The surface this antibody Fv covers belongs to a CRM domain-containing protein from Verrucomicrobiota. It spans helices, strands and loops, mixing lysines and arginines with exposed hydrophobic side chains.

Target: MSDGLNAKLPGPLLRRLKSMGQLLPPTLMIGKQGLSPEFMRSLDAELEGRELVKIKFTAFKAEKKELVKKLALDSSSHLVMRVGNVAVLYRQNSDAAKRRISG

Starting design: VH: EVQLVESGGGLVQPDGSLRLSCAVSGYSEDDAYNLNWIRQTPGKGLEWVASVYGNGEITYNPSVKGRITISRDGSKNTFYLQMNSLRAEDTAVYYCAKYEFDVDDELEDVWGQGTLVTVSS VL: DIQLTQSPSSLSASVGDRVTITCRASKSIYYNSFDFLNWYQQKPGRAPKLLIYAADELASGVPSRFSGSGSGTDFTLTISSLQPEDFATYYCQQYVESLSTFGQGTKVEIK

Backbone model:
Amino acid sequence: MSDGLNAKLPGPLLRRLKSMGQLLPPTLMIGKQGLSPEFMRSLDAELEGRELVKIKFTAFKAEKKELVKKLALDSSSHLVMRVGNVAVLYRQNSDAAKRRISG
Amino acid sequence: EVQLVESGGGLVQPDGSLRLSCAVSGYSEDDAYNLNWIRQTPGKGLEWVASVYGNGEITYNPSVKGRITISRDGSKNTFYLQMNSLRAEDTAVYYCAKYEFDVDDELEDVWGQGTLVTVSS
Amino acid sequence: DIQLTQSPSSLSASVGDRVTITCRASKSIYYNSFDFLNWYQQKPGRAPKLLIYAADELASGVPSRFSGSGSGTDFTLTISSLQPEDFATYYCQQYVESLSTFGQGTKVEIK
């Protein structure tokens, strides 16, 4: 994967991420505090630990389409999918020894 | 409440074509959508056929590659499964299904009633 | 491809019995704290209905007598106290790869 997140994910990898993401349990919630610094730190930690992370909107549901774009940009992750009030983000771990998905 | 209705099944000859429809009602136009086509035969049980994911990305079972495609109308409320070069092994009940978080934010599935495709000479 | 093998193929049990059904995957379906395995119930003439996703998460509206367990390659669906409405065929499904696959099914018959 390139160091910039402008490169698209390889097709086989993206298909696998979407399959897993459809029924991935969410582990982070966007509540009334929104995209607070605390939330963004939690998201960064989840992406480093899990690479594939589902977020659920419990607030800001009307703004979710724009907020997922900002989330992906600010976390340097790929938006794999957004369905209903959930979004799936992917960021390959920068440490090759910690990478858990092979495409 | 989201509801799915399949239609378009019927009897078709080998190498023939058929287009199945999945009409979706109760869907908010604000939501991106996932839709799954799953088929069932008495001998082979359940088999995943194809999926459309929230950003419009589509994946297919390799067993149907090149013969089956998904499309949708411009209104986004009807999805189609175009089936070409049909074979006996394509005989099945075809379901469309989706997954949705309900009002309590628990995951639920919604299925249509199924539509039967029979491929015979 | 990941093959899923269910055991038994069928069983008969009495109301109130504890029933277990197993699903074995040919390859691990574990990734990052989740096992990507679903359980479905299907009654004759009806579409399947999701019971369990991610190996142990109950879907909406599913009675608590249903539970899922296991990790990696070996999974179990448990019905703690079988009810008459639980007569059905049960399927497992993996979705850890883009080619999702199902087990062959287990038919549960109420005596």

All structures and outcomes here are computer predictions, not laboratory measurements. H: and L: mark the binder's heavy and light chains, numbered sequentially rather than by an antibody scheme; unprefixed residues are the target's. Each variant is compared with the parent, the best design so far.

## Variant 1

Q: How do A to S at position H:32, Y to I at H:53 and S to D at L:33 change binding?

A: They sharply erode predicted binding. In the parent, H:Y53 of CDR-H2 lies against K18 and M81, L:S33 hydrogen-bonds to R50, and H:A32 grazes R82 and V83. The variant has no reliable pose. Losing the ring may matter, but no replacement is tested alone.

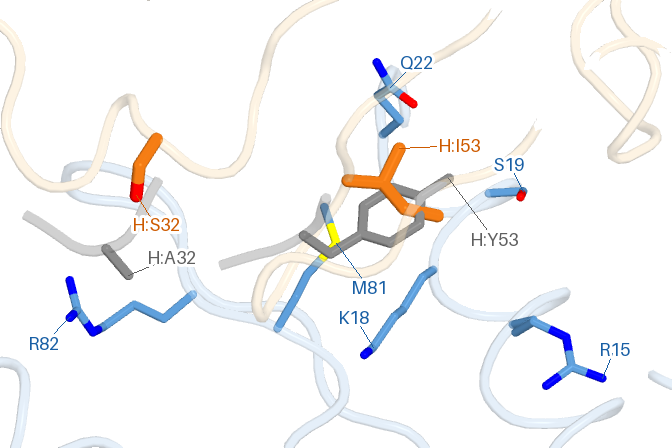
Y to I at H:53 and A to S at H:32 near K18, M81 and R82, with old side chains gray, new ones orange and target residues blue. Here and below, any dashes link polar atoms that lie close in one sampled model; the text counts only contacts that most of the models share.

## Variant 2

Q: Is a variant with A to P at position H:32, S to T at L:33 and F to I at L:34 going to bind worse?

A: Yes, far worse in the prediction, with no dependable placement. L:F34 of CDR-L1 normally covers L24, P25 and T27. Isoleucine may fit that loop poorly, or proline may distort CDR-H1.

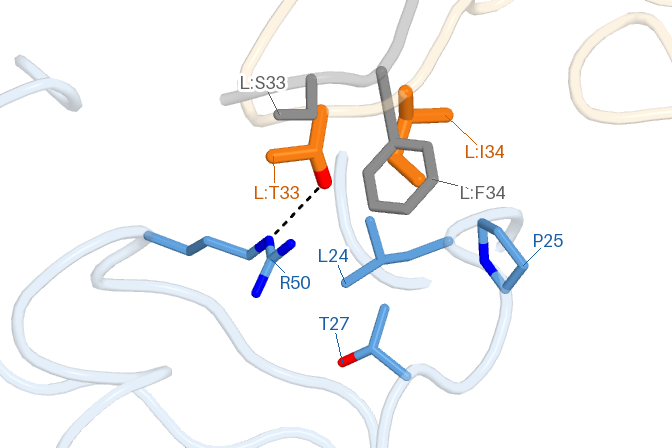
F to I at L:34 and S to T at L:33 beside L24, P25, T27 and R50.

## Variant 3

Q: Is binding preserved with E to R at position H:57, D to Q at H:105 and Y to F at L:31?

A: No, predicted binding is reduced, and the pose is uncertain. Arginine puts a positive charge where H:E57 meets K18, and glutamine removes a negative one beside K56. Phenylalanine lacks the hydroxyl available to L:Y31 for hydrogen bonds with E51 and the R50 backbone. Any of these could contribute.

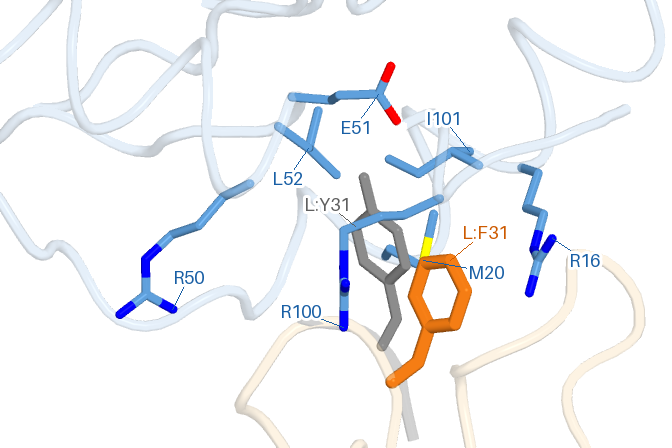
Y to F at L:31 among M20, R50, E51 and I101.

## Variant 4

Q: Are F to L at position H:101, Y to Q at L:95 and V to Y at L:96 tolerated without loss of affinity?

A: Yes, and predicted affinity improves greatly, making this the parent. In CDR-H3, H:L101 adds V83 to the existing V86 contact. In CDR-L3, L:Q95 still touches L23 but gives up the tyrosine's hydrogen bonds and M20 packing. L:Y96 now covers M20 while keeping the backbone hydrogen bond to R16. Elsewhere, H:D105 gains a hydrogen bond to N85. Better hydrophobic fit is plausible, though the credit cannot be divided.

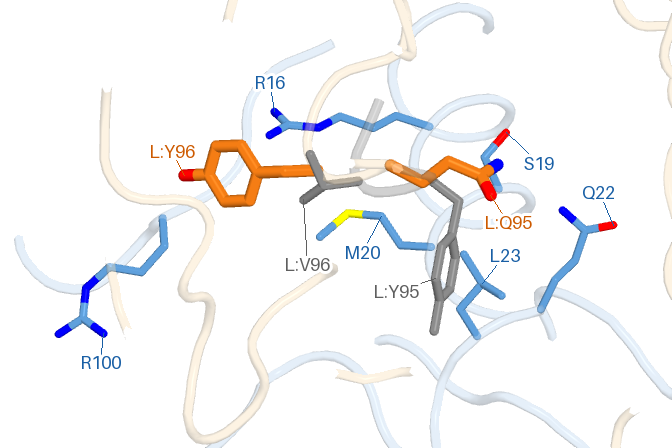
Y to Q at L:95 and V to Y at L:96 beside R16, S19, M20 and L23.

## Variant 5

Q: Does D to G at position H:105 raise, lower or preserve binding?

A: It lowers predicted binding greatly. The aspartate hydrogen-bonds to both the backbone and side chain of N85, whereas glycine only brushes K56. Lost polar contacts and a floppier CDR-H3 are likely costs.

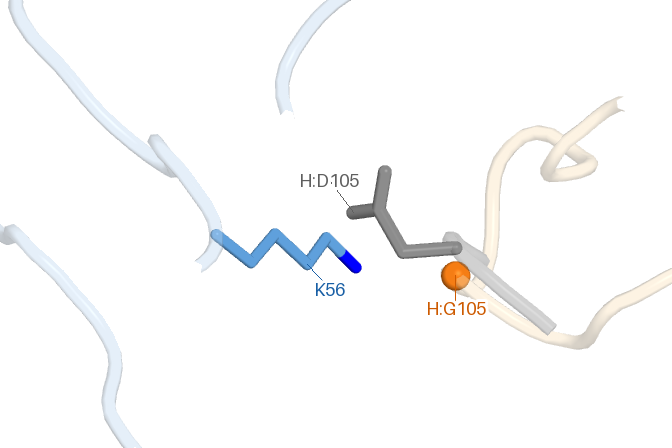
D to G at H:105 near K56, with the parent overlaid on the variant's pose.

## Variant 6

Q: Do D to S at position H:31, Y to N at H:33 and F to S at L:34 reduce binding?

A: Yes, the predicted drop is large, and no convincing pose emerges. H:D31 only skims V83, but H:Y33 rests on Q22, M81 and V83, and L:F34 on L24, P25 and T27. Small polar side chains probably cannot replace these rings.

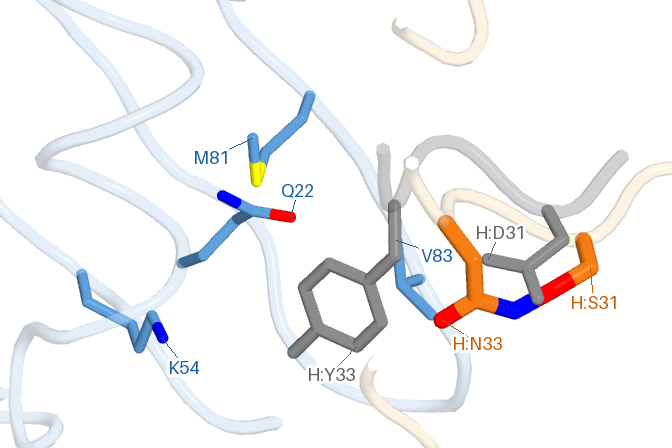
Y to N at H:33 and D to S at H:31 near Q22, M81 and V83, overlaid on the parent's pose.

## Variant 7

Q: What do Q to H at position L:95, E to D at L:97 and S to G at L:98 do to binding?

A: They erode predicted binding. L:H95 adds hydrogen bonds to S19, L:D97 forms a salt bridge with R16, and L:G98 grazes S19. However, the pose shifts, and H:Y33 leaves M81 and V83. The new polar contacts apparently do not repay the lost packing.

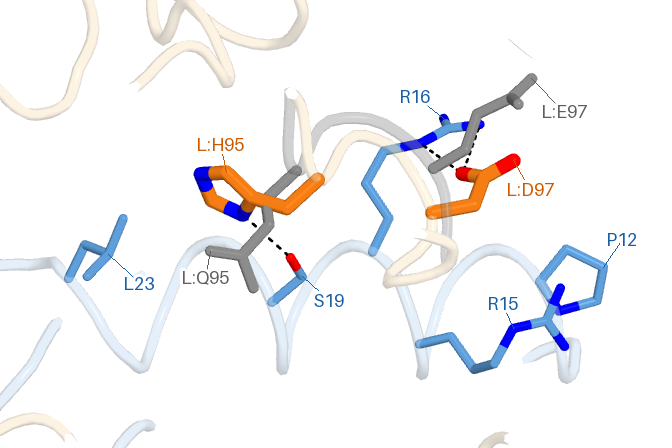
Q to H at L:95 and E to D at L:97 near R15, R16 and S19, with the parent overlaid on the variant's pose.

## Variant 8

Q: Will a variant with E to R at position H:57, D to E at H:104 and Y to V at L:96 bind worse?

A: Yes, much worse in the prediction, without a trustworthy pose. Arginine replaces the salt bridge to R15 with likely repulsion, and valine removes the ring covering M20. H:D104 bonds to K56 through backbone, so the effect of lengthening it is less clear.

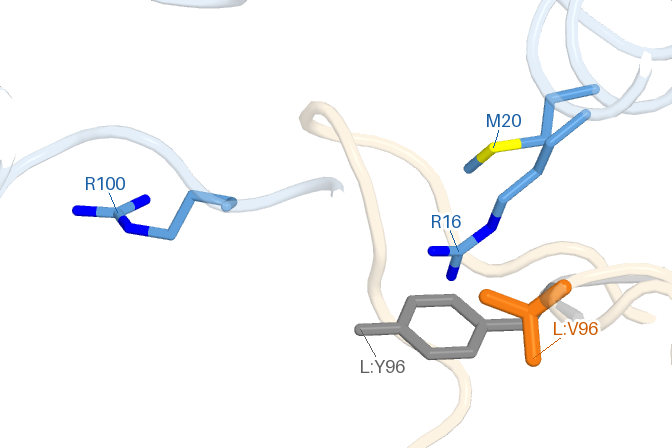
Y to V at L:96 near R16 and M20, overlaid on the parent's pose.

## Variant 9

Q: Is binding preserved with Y to W at position H:33?

A: No, predicted binding falls steeply. Tyrosine fits against Q22, M81 and V83, while tryptophan finds no lasting contact. CDR-H3 also loses hydrogen bonds to K56 and N85, suggesting that the larger ring disturbs the surrounding fit.

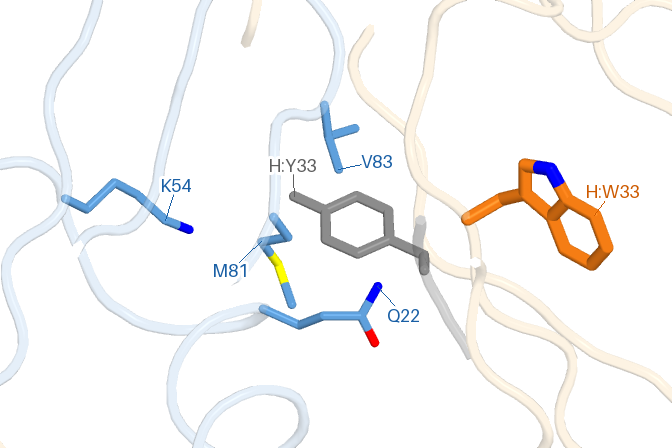
Y to W at H:33 beside Q22, M81 and V83.

## Variant 10

Q: Are Y to A at position H:33, Y to L at H:53 and S to N at L:98 tolerated?

A: No, much predicted affinity is lost, and the placement is unreliable. L:S98 only skims R16, so the tyrosines are likelier causes. Alanine cannot fill the space of H:Y33, and leucine lacks the hydroxyl of H:Y53, which bonds to S19 while its ring lies along R15 and K18.

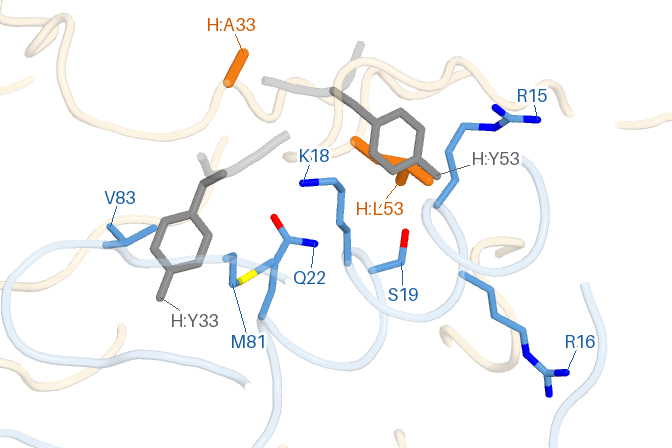
Y to A at H:33 and Y to L at H:53 near K18, S19, Q22 and M81, overlaid on the parent's pose.

## Variant 11

Q: Does D to I at position H:30 raise, lower or preserve binding?

A: It lowers predicted binding severely, leaving no credible pose. This CDR-H1 aspartate forms a salt bridge with K65, which isoleucine cannot do. The basic patch seems to favor an acidic partner.

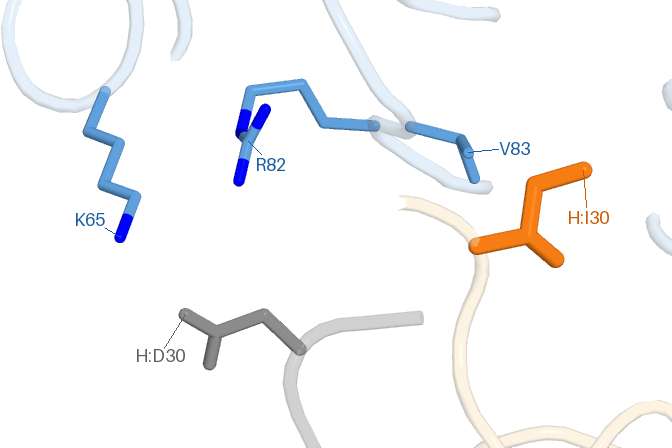
D to I at H:30 near K65 and R82, overlaid on the parent's pose.

## Variant 12

Q: Does Y to H at position L:31 reduce binding?

A: Yes, greatly, as modelled. Histidine keeps M20 and I101 and bonds to the R100 backbone, but loses L52 packing and the hydrogen bonds to E51 and the R50 backbone. Tyrosine's reach and hydroxyl both seem useful.

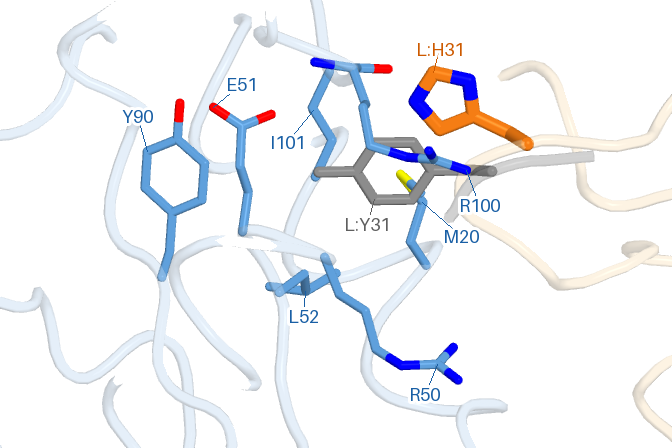
Y to H at L:31 among M20, R50, E51, L52 and I101.

## Variant 13

Q: How does N to D at position H:55 change binding?

A: It boosts predicted binding, and this becomes the parent. The CDR-H2 asparagine has no persistent contact, and aspartate only brushes K18. L:N32 gains a backbone hydrogen bond to R50, while H:E57 loses its salt bridge to R15. These contacts explain little, but negative charge near K18 plausibly helps.

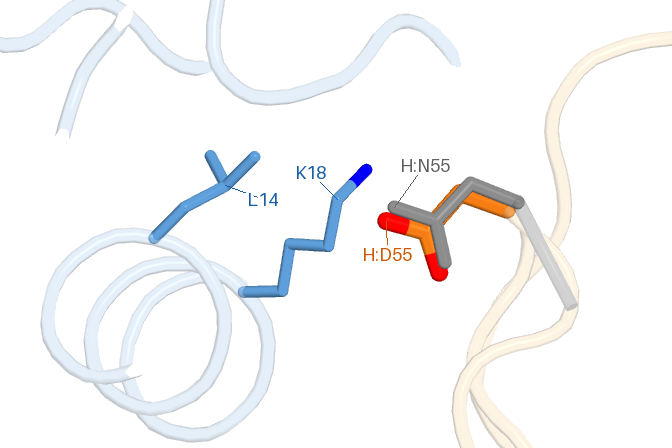
N to D at H:55 near L14 and K18.

## Variant 14

Q: Is a variant with Y to A at position H:99, V to T at H:103 and D to N at H:104 going to bind worse?

A: No, it is predicted to bind better and becomes the parent. H:A99 only grazes Q22 and L23, where tyrosine packs. H:T103 comes lightly into contact with K61 and N85, and position H:104 stays clear of the target. H:A32 and H:E100 now settle against V83. Removing bulk may allow closer seating, though no replacement is isolated.

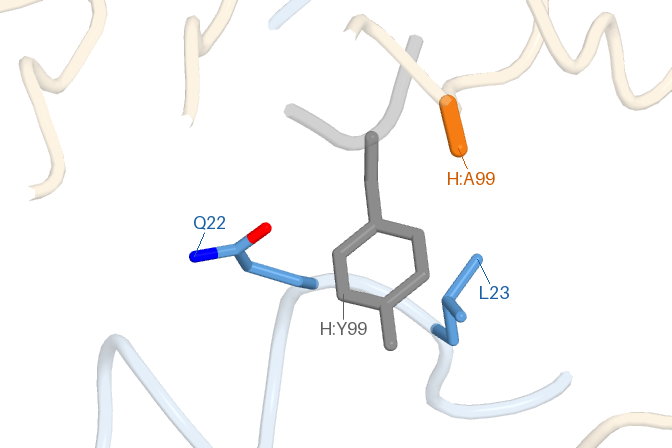
Y to A at H:99 beside Q22 and L23.

## Variant 15

Q: Is binding preserved with A to I at position H:32, D to I at H:105 and D to S at L:56?

A: No, predicted binding is greatly reduced. H:I32 keeps alanine's V83 packing and backbone hydrogen bond to G84, and L:56 has no stable contact either way. H:I105 forfeits a salt bridge to K61, and H:D31 loses its bridges to K64 and R82. Lost charge pairing is a likely cause.

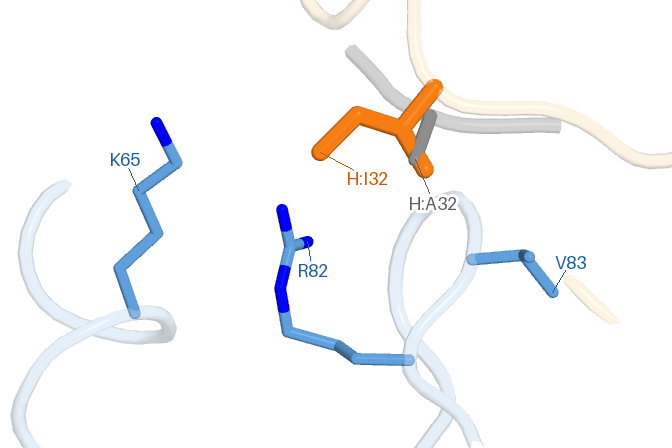
A to I at H:32 near K65, R82 and V83.

## What the target favors

The best design is variant 14, which also carries the replacements of variants 4 and 13. It has a confidently modelled interface and is predicted to bind far better than the start.

Final design: VH: EVQLVESGGGLVQPDGSLRLSCAVSGYSEDDAYNLNWIRQTPGKGLEWVASVYGDGEITYNPSVKGRITISRDGSKNTFYLQMNSLRAEDTAVYYCAKAELDTNDELEDVWGQGTLVTVSS VL: DIQLTQSPSSLSASVGDRVTITCRASKSIYYNSFDFLNWYQQKPGRAPKLLIYAADELASGVPSRFSGSGSGTDFTLTISSLQPEDFATYYCQQQYESLSTFGQGTKVEIK

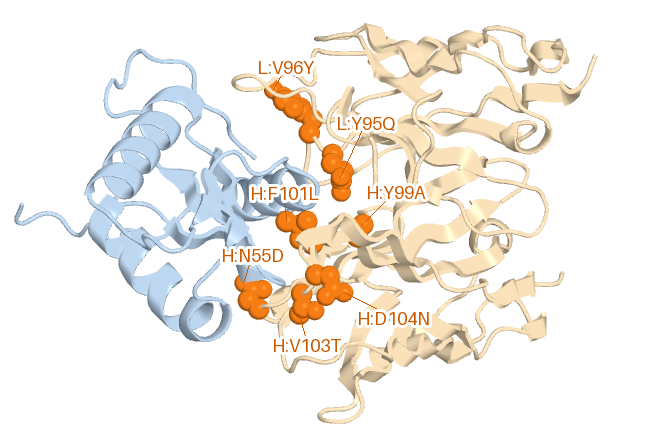
The final complex, with the target pale blue, the binder pale orange and side chains that differ from the start as orange spheres.

The predictions favor well-fitted rings over the hydrophobic patches: L:Y31 and L:Y96 at M20, L:F34 and L:F36 at L24, and H:Y53 at K18, Q22 and M81. Some of this support comes only from contacts or grouped replacements. Smaller residues, H:A99, H:L101 and L:Q95, also appear in improved combinations, so bulk is not always an advantage.

They also favor acids facing the basic residues: H:D55 and H:E57 at K18, H:D31 at K64 and R82, and H:D105 at K61. H:D30 and H:Y33 are worth keeping too, since replacing either alone is costly, although neither is a prominent final contact.

The predictions argue against stripping the aspartates from H:30 or H:105, tryptophan at H:33, histidine at L:31 and, less directly, arginine at H:57 or new polar contacts won at the expense of packing on M81 and V83.